The target was a YdhG-like domain-containing protein from Micrococcales. Its site combined helix, strand and loop surfaces, with tyrosines and methionines lying among charged residues. The binder was an antibody Fv, numbered here sequentially along each chain. Every structure and binding outcome below was computed, and nothing was measured.

Target sequence: MGEVSDYIAGLEAPDRDVMERIRARAVSLVPDAVEGVSYGMPALRYRDSPLLSIMKAKAHIGLYPYSPPVIEAVASELEGYSWAKGTIRFTPEHPLPDSLVDRIILLRRDEIDEKKKR

Starting Fv: VH: EVQLVESGGGLVQPGGSLRLSCAASGFTVSSYIMNWVRQAPGKGLEWVGEIIVFGNSVTTHYAESVKGRFTISRDDSKNSLYLQMNSLKTEDTAVYYCARLYDWLRRILDGYPYEAPWGQGTTVTVSS VL: DIVMTQTPLSLSVTPGQPASISCKSSQSLLLFIGINLLNWVLQKPGQSPQRLIYEASNRDSGVPDRFSGSGSGTDFTLKISRVEAEDVGVYYCMQYYDLPTFGQGTKLEIK

The predicted pose of the binder on its target:
Amino acid sequence: MGEVSDYIAGLEAPDRDVMERIRARAVSLVPDAVEGVSYGMPALRYRDSPLLSIMKAKAHIGLYPYSPPVIEAVASELEGYSWAKGTIRFTPEHPLPDSLVDRIILLRRDEIDEKKKR
Amino acid sequence: EVQLVESGGGLVQPGGSLRLSCAASGFTVSSYIMNWVRQAPGKGLEWVGEIIVFGNSVTTHYAESVKGRFTISRDDSKNSLYLQMNSLKTEDTAVYYCARLYDWLRRILDGYPYEAPWGQGTTVTVSS
Amino acid sequence: DIVMTQTPLSLSVTPGQPASISCKSSQSLLLFIGINLLNWVLQKPGQSPQRLIYEASNRDSGVPDRFSGSGSGTDFTLKISRVEAEDVGVYYCMQYYDLPTFGQGTKLEIK
Repeated sequence: MGEVSDYIAGLEAPDRDVMERIRARAVSLVPDAVEGVSYGMPALRYRDSPLLSIMKAKAHIGLYPYSPPVIEAVASELEGYSWAKGTIRFTPEHPLPDSLVDRIILLRRDEIDEKKKR
Repeated sequence: EVQLVESGGGLVQPGGSLRLSCAASGFTVSSYIMNWVRQAPGKGLEWVGEIIVFGNSVTTHYAESVKGRFTISRDDSKNSLYLQMNSLKTEDTAVYYCARLYDWLRRILDGYPYEAPWGQGTTVTVSS
Repeated sequence: DIVMTQTPLSLSVTPGQPASISCKSSQSLLLFIGINLLNWVLQKPGQSPQRLIYEASNRDSGVPDRFSGSGSGTDFTLKISRVEAEDVGVYYCMQYYDLPTFGQGTKLEIK
């Protein structure tokens, strides 16, 4: 059990279910990721950097890949979603496609790996 | 009206212990990042530590100068925050404040008003 | 720890004149969502501290518009366009990008 898992488990359906699906995909794609806290949010962390946070707001769920460049890289796939610098918003009724979630996670992982080479 | 009221300060010898309390009204402490800040006589502000709650998870962080000696806790039934101070040193002499220092996450998530209350402070004197 | 350096540490100002306080951080305070995690805090004589500015440039409710914050990354400034007697006190910058730390404080006095 970790900070991200505990946070999601305390939510009600349908938020809990869609957020748990994303957490599970992230751990599957990035098995070295560990649960922790970054910037006061429960976060998946990879190589001592924040990889991903998923947070419930009043009217939506926020996805935080900790990278404006990652969001810009997938911006053409975000038609129909509200997004901003560092944040992608969705709802359980209009979830992000699994392939898009996967691409965001892997782009952020690759970004972290590239910065650690320097 | 949001308010924070500290209590429990006093005179204590080096090596002693004290427990400070912070009673909150007008908001629920477990919904916010809560902080302790201190100010030694004639000196500036020094952050002491914080407590963060997400669902059932509780995380605390401490300044290096107090780590291992001070513990932050809360009692949700009393809407109160505590600072347990052990192994006190003369350099721990200060006015201690509880405060909501920052709230950027709640602002982003909820569009929340940015109240940042500070208590009136409680004085701890560590002296032989 | 992120070190916050304020200049000047003391400032004596004639009423009605402007004042400016600089705050520099040892690393960038710009968060991934485009906000700077820096606040300005005032402690008036005999009072508890109070926040004036959050996220580098946003005034708290009730703070007069003669106060303004600016800057990004590592360099930040608090300006008072026309100092009044009630502005006396010690001004602190505070970062919360990592574990919070305060600058040394700038004491503002009326000449």

At the start, heavy-chain F54 in CDR-H2 lay against target Y7, G40, M41, P42 and M55. In CDR-H3, heavy-chain W104 met target Y39, L105 met M41, L109 met M55 and A57, and D110 met K58. Light-chain L31 and Y97 also engaged target Y39, while light-chain F32 and I33 between them covered target Y64, Y66 and G86. Each step mutated the parent sequence, meaning the best design up to that point.

When heavy-chain I52E was made in the first step, predicted binding was far poorer. This CDR-H2 isoleucine had only grazed target G40, yet with glutamate the complex could not be modelled confidently. A charge may have been costly in a spot suited to a hydrophobic side chain, but no reliable structure showed this. The mutation was dropped.

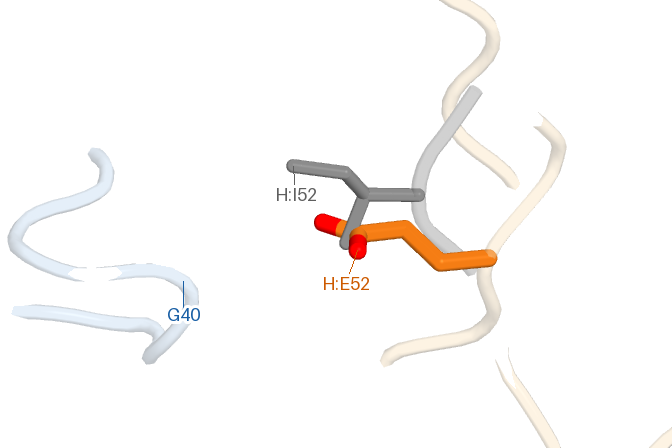
Heavy-chain I52E near target G40, with the old side chain gray, the new one orange and the target blue. The close-ups each come from a single predicted structure, whose polar contacts are dashed; a bond that most other predictions lack is treated as absent in the text.

With heavy-chain N56R and Y112E in place, the binder was predicted to outbind the parent sequence by a wide margin. Neither original residue had kept steady contact with the target. Now R56 in CDR-H2 formed a salt bridge with target D6, and E112 in CDR-H3 formed one with target K58. The backbone of heavy-chain S57 also hydrogen-bonded to target D6, and heavy-chain F54 traded target G40 and M55 for E3 and V37. Pairing opposite charges plausibly helped, though neither mutation was tested alone. Both were carried forward.

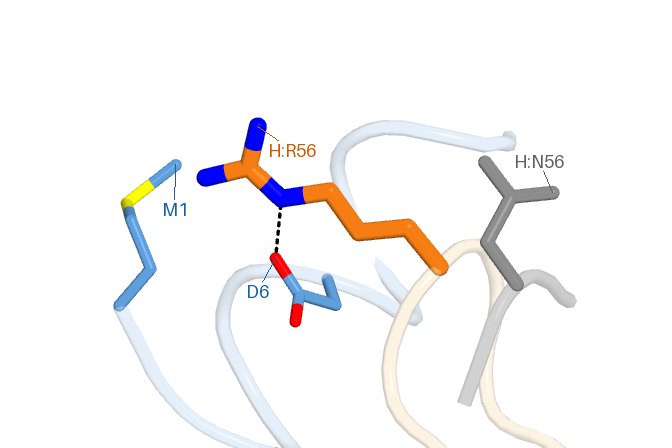
Heavy-chain N56R with target M1 and D6.

Once the binder carried heavy-chain F54I, its predicted affinity fell sharply. The phenyl ring had spanned target E3, Y7, V37, M41 and P42, whereas isoleucine reached only V37 and P42. Hydrogen bonds from heavy-chain S57 and W104 disappeared too. A smaller, branched side chain apparently could not bridge the target's helix and strand residues as the flat ring had, and F54 stayed.

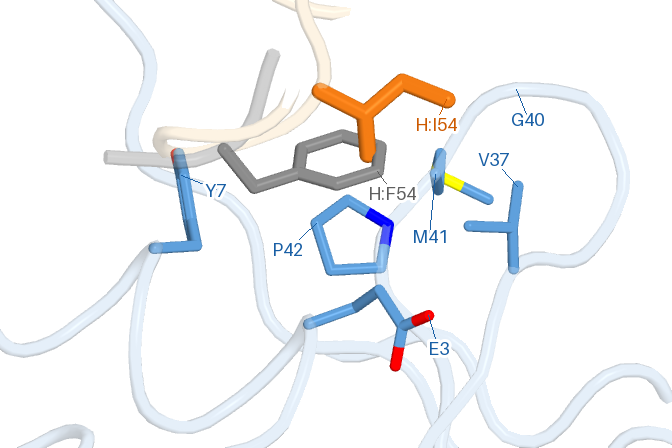
Heavy-chain F54I with target E3, Y7, V37, G40, M41 and P42.

Under heavy-chain T59S, computed affinity went down. Threonine in CDR-H2 had rested on target V37, while serine merely brushed V37 and E3. Serine keeps the hydroxyl but lacks the methyl group, so the likely cost was a small hydrophobic contact. The parent sequence was retained.

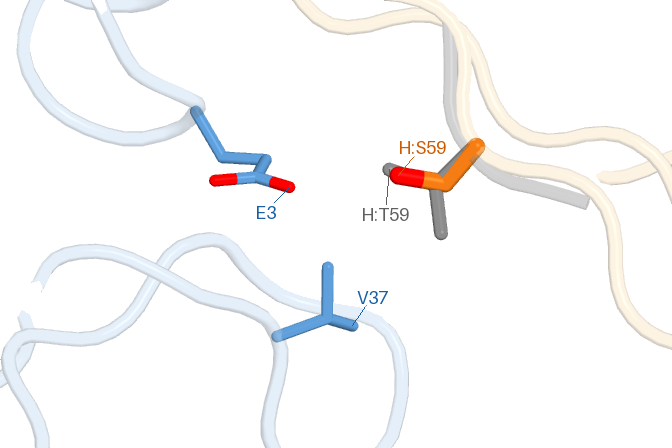
Heavy-chain T59S beside target E3 and V37.

The next step, light-chain G34A, was a large predicted regression from the parent sequence. This CDR-L1 glycine had scarcely reached target K85, and the alanine variant gave no trustworthy binding geometry. Glycine allows tight turns and close approaches that even a methyl group can obstruct, which may have mattered here. Glycine was kept.

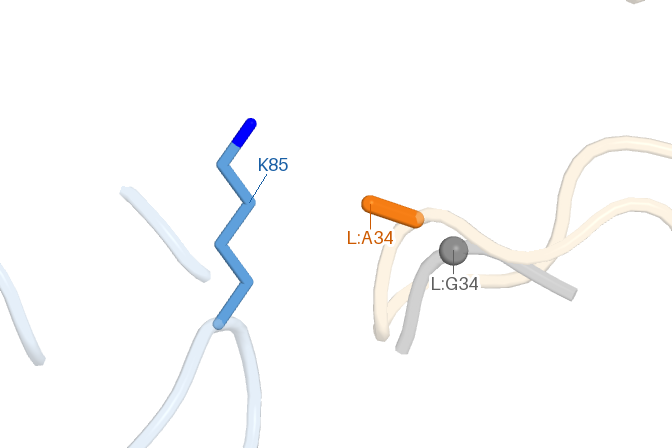
Light-chain G34A near target K85.

When heavy-chain L105W was made, predicted binding was better. Leucine had contacted target M41 and M55. Tryptophan kept both, extended to target Y64 and made a backbone hydrogen bond with it. Further along CDR-H3, heavy-chain I108 and L109 gained backbone hydrogen bonds to target R89, and L109 reached target G62. The broad indole probably covered this methionine and tyrosine surface more fully, outweighing contacts lost by heavy-chain S57 and T59 and light-chain F32. W105 joined the parent sequence.

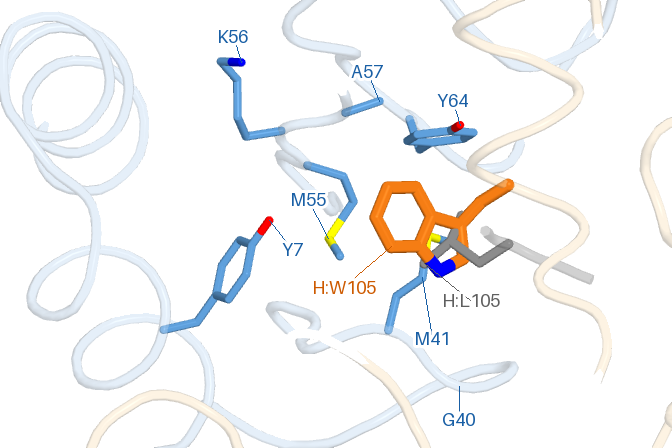
Heavy-chain L105W among target residues including M41, M55 and Y64.

With heavy-chain I108P in place, the modelled binder fell far short of the parent sequence. The backbone hydrogen bond to target R89 vanished, and proline made no lasting contact. Neighbouring heavy-chain L109 gained target H60 but lost A57, G62 and its own bond to R89. Proline's ring restricts the backbone and probably bent this stretch out of position, so the mutation was not kept.

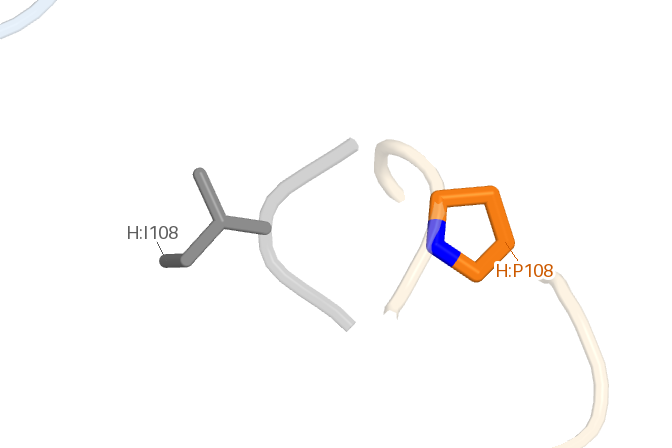
Heavy-chain I108P, with the old binder laid onto the new pose and no target residue close enough to draw.

Once the binder carried heavy-chain F54I and Y114G, its expected affinity dropped steeply. Isoleucine held target E3, Y7 and P42 but gave up V37 and M41, and heavy-chain W105 and I108 lost their backbone hydrogen bonds. Position 114 in CDR-H3 had no stable target contact before or after, although glycine could have loosened the loop. The earlier F54I result suggested that this mutation could account for the drop, leaving the effect of Y114G unknown. Neither was retained.

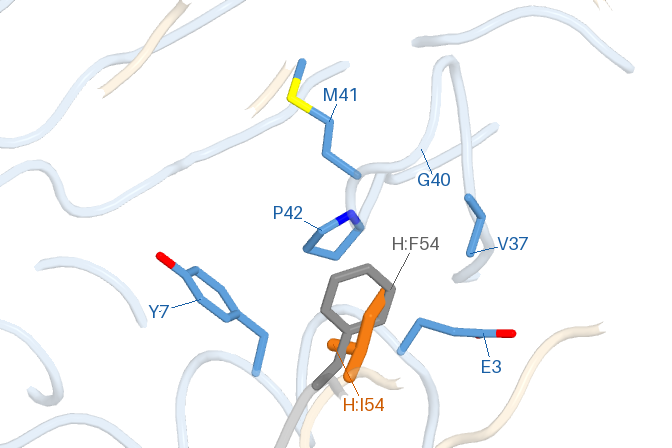
Heavy-chain F54I surrounded by target E3, Y7, V37, G40, M41 and P42.

Under heavy-chain R56I and light-chain F32M, predicted affinity went down a long way. Isoleucine still touched target D6 but could form no salt bridge, and the contact with target M1 was gone. In CDR-L1, phenylalanine had lain against target Y39 and Y66, whereas methionine met P68 instead. Losing either the charge pair or the aromatic packing could have hurt, and this step did not separate them. Both mutations were discarded.

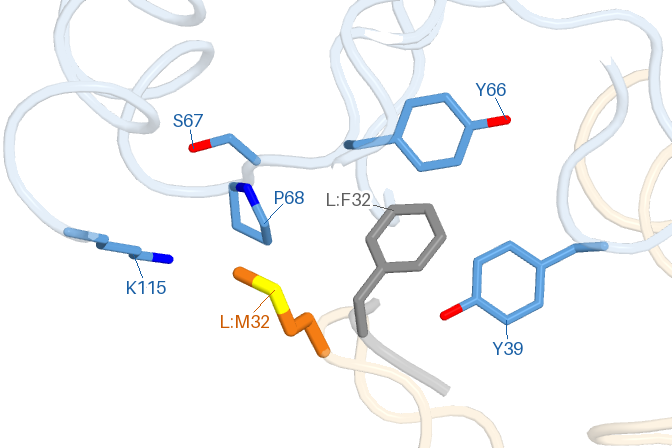
Light-chain F32M with target Y39, Y66, S67, P68 and K115.

The following step, heavy-chain W104Y, was a predicted regression. Tryptophan had pressed against target Y39 and M41 and hydrogen-bonded to the Y39 backbone, while tyrosine only skimmed Y39. The backbone bonds from heavy-chain W105 and I108 also went. An aromatic ring alone seemed insufficient, perhaps because the site suited the indole's size and the placement of its NH group. W104 remained.

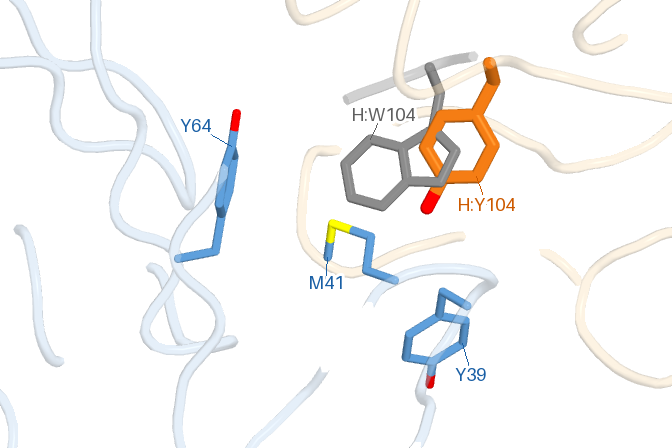
Heavy-chain W104Y with target Y39, M41 and Y64.

When heavy-chain I108V was made, computed binding improved. Valine preserved the backbone hydrogen bond to target R89, and heavy-chain L109 added a contact with target H60. A shorter side chain with the same branching may have let the loop settle more comfortably, though the contacts explained little of the gain. V108 was carried forward.

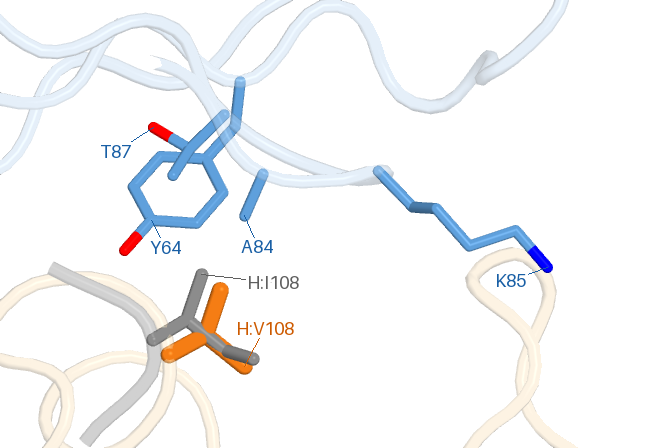
Heavy-chain I108V near target Y64, A84, K85 and T87.

With heavy-chain I33Q in place, the binder was predicted to roughly match the parent sequence. Isoleucine in CDR-H1 had made only glancing contact with target G40, and glutamine made none that persisted. The position appeared to contribute little to the interface, and the parent sequence stood.

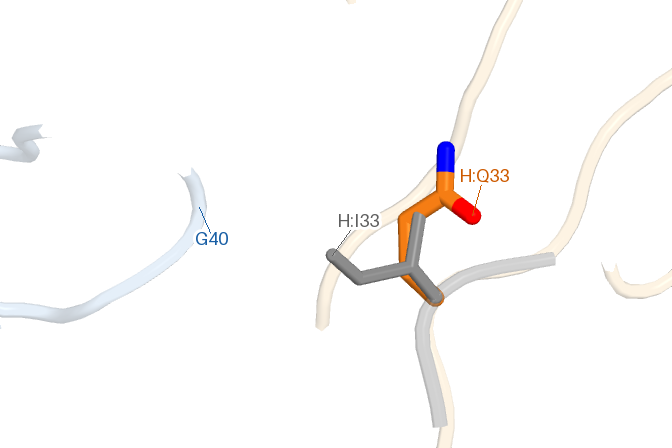
Heavy-chain I33Q near target G40.

Once the binder carried heavy-chain R106P, its modelled affinity fell greatly. Arginine had lightly touched target K56 and A57, whereas proline sat against M41 and Y64. Other CDR-H3 contacts shifted as well: heavy-chain D110 gained a salt bridge with target R89, but heavy-chain W104 lost both its packing and its hydrogen bond with target Y39. Proline probably reshaped the loop at a cost the new contacts could not repay, and it was dropped.

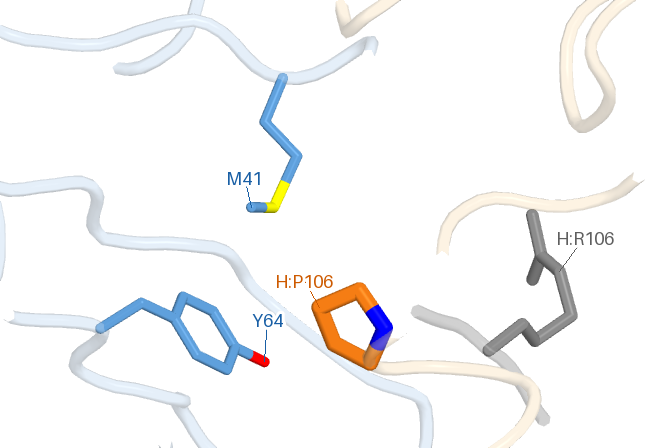
Heavy-chain R106P with target M41 and Y64, the old binder laid onto the new pose.

Under heavy-chain F54I, now alongside W105 and V108, predicted affinity again went far down. Isoleucine retained target E3, Y7 and P42 but lost V37 and M41, and heavy-chain W105 stopped packing against target Y64. In every background tried, isoleucine covered less of the patch and missed target M41, suggesting that the ring's reach mattered. F54 was kept.

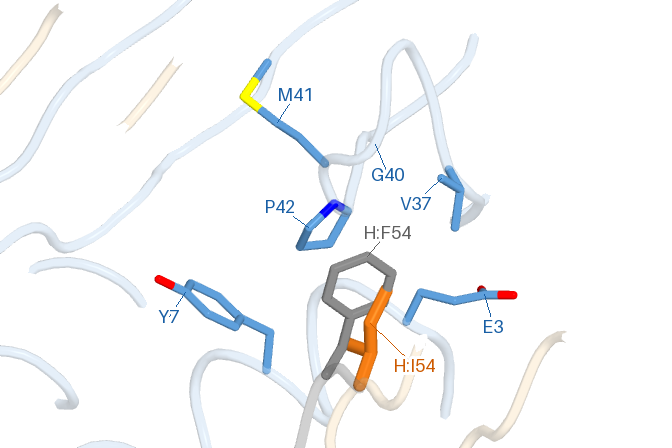
Heavy-chain F54I beside target E3, Y7, V37, G40, M41 and P42.

The best design overall carried heavy-chain N56R, L105W, I108V and Y112E, with the light chain unchanged. It was predicted to bind far better than the start, and its interface was modelled with confidence.

Final Fv: VH: EVQLVESGGGLVQPGGSLRLSCAASGFTVSSYIMNWVRQAPGKGLEWVGEIIVFGRSVTTHYAESVKGRFTISRDDSKNSLYLQMNSLKTEDTAVYYCARLYDWWRRVLDGEPYEAPWGQGTTVTVSS VL: DIVMTQTPLSLSVTPGQPASISCKSSQSLLLFIGINLLNWVLQKPGQSPQRLIYEASNRDSGVPDRFSGSGSGTDFTLKISRVEAEDVGVYYCMQYYDLPTFGQGTKLEIK

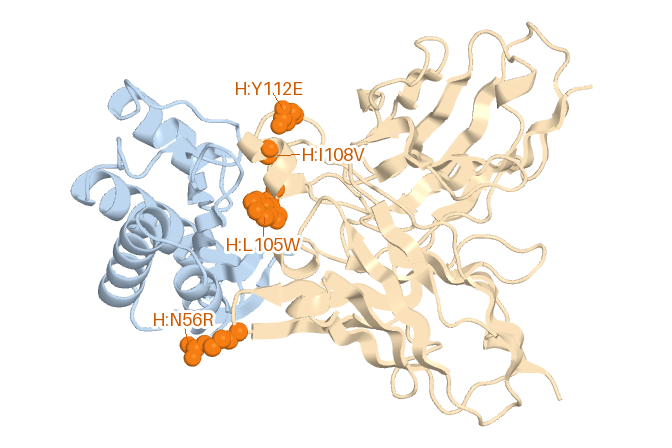
The final complex, with the target pale blue, the binder pale orange and the side chains that differ from the start as orange spheres.

Taken together, the predictions favored large aromatic side chains at the core of the interface: heavy-chain F54 across target Y7, V37, M41 and P42, heavy-chain W104 at target Y39, and heavy-chain W105 over target M41, M55 and Y64. Light-chain L31 and F32 added hydrophobic cover around target Y39. The predictions also favored heavy-chain R56 and E112 as a pair, although only the arginine's salt bridge to target D6 featured in the final interface. Valine was preferred at heavy-chain 108, where its backbone and that of L109 bonded to target R89, and threonine over serine at heavy-chain 59. The changes to avoid, by these predictions, were proline at heavy-chain 106 or 108, smaller side chains at heavy-chain 54 or 104, glutamate at heavy-chain 52 and alanine in place of light-chain G34.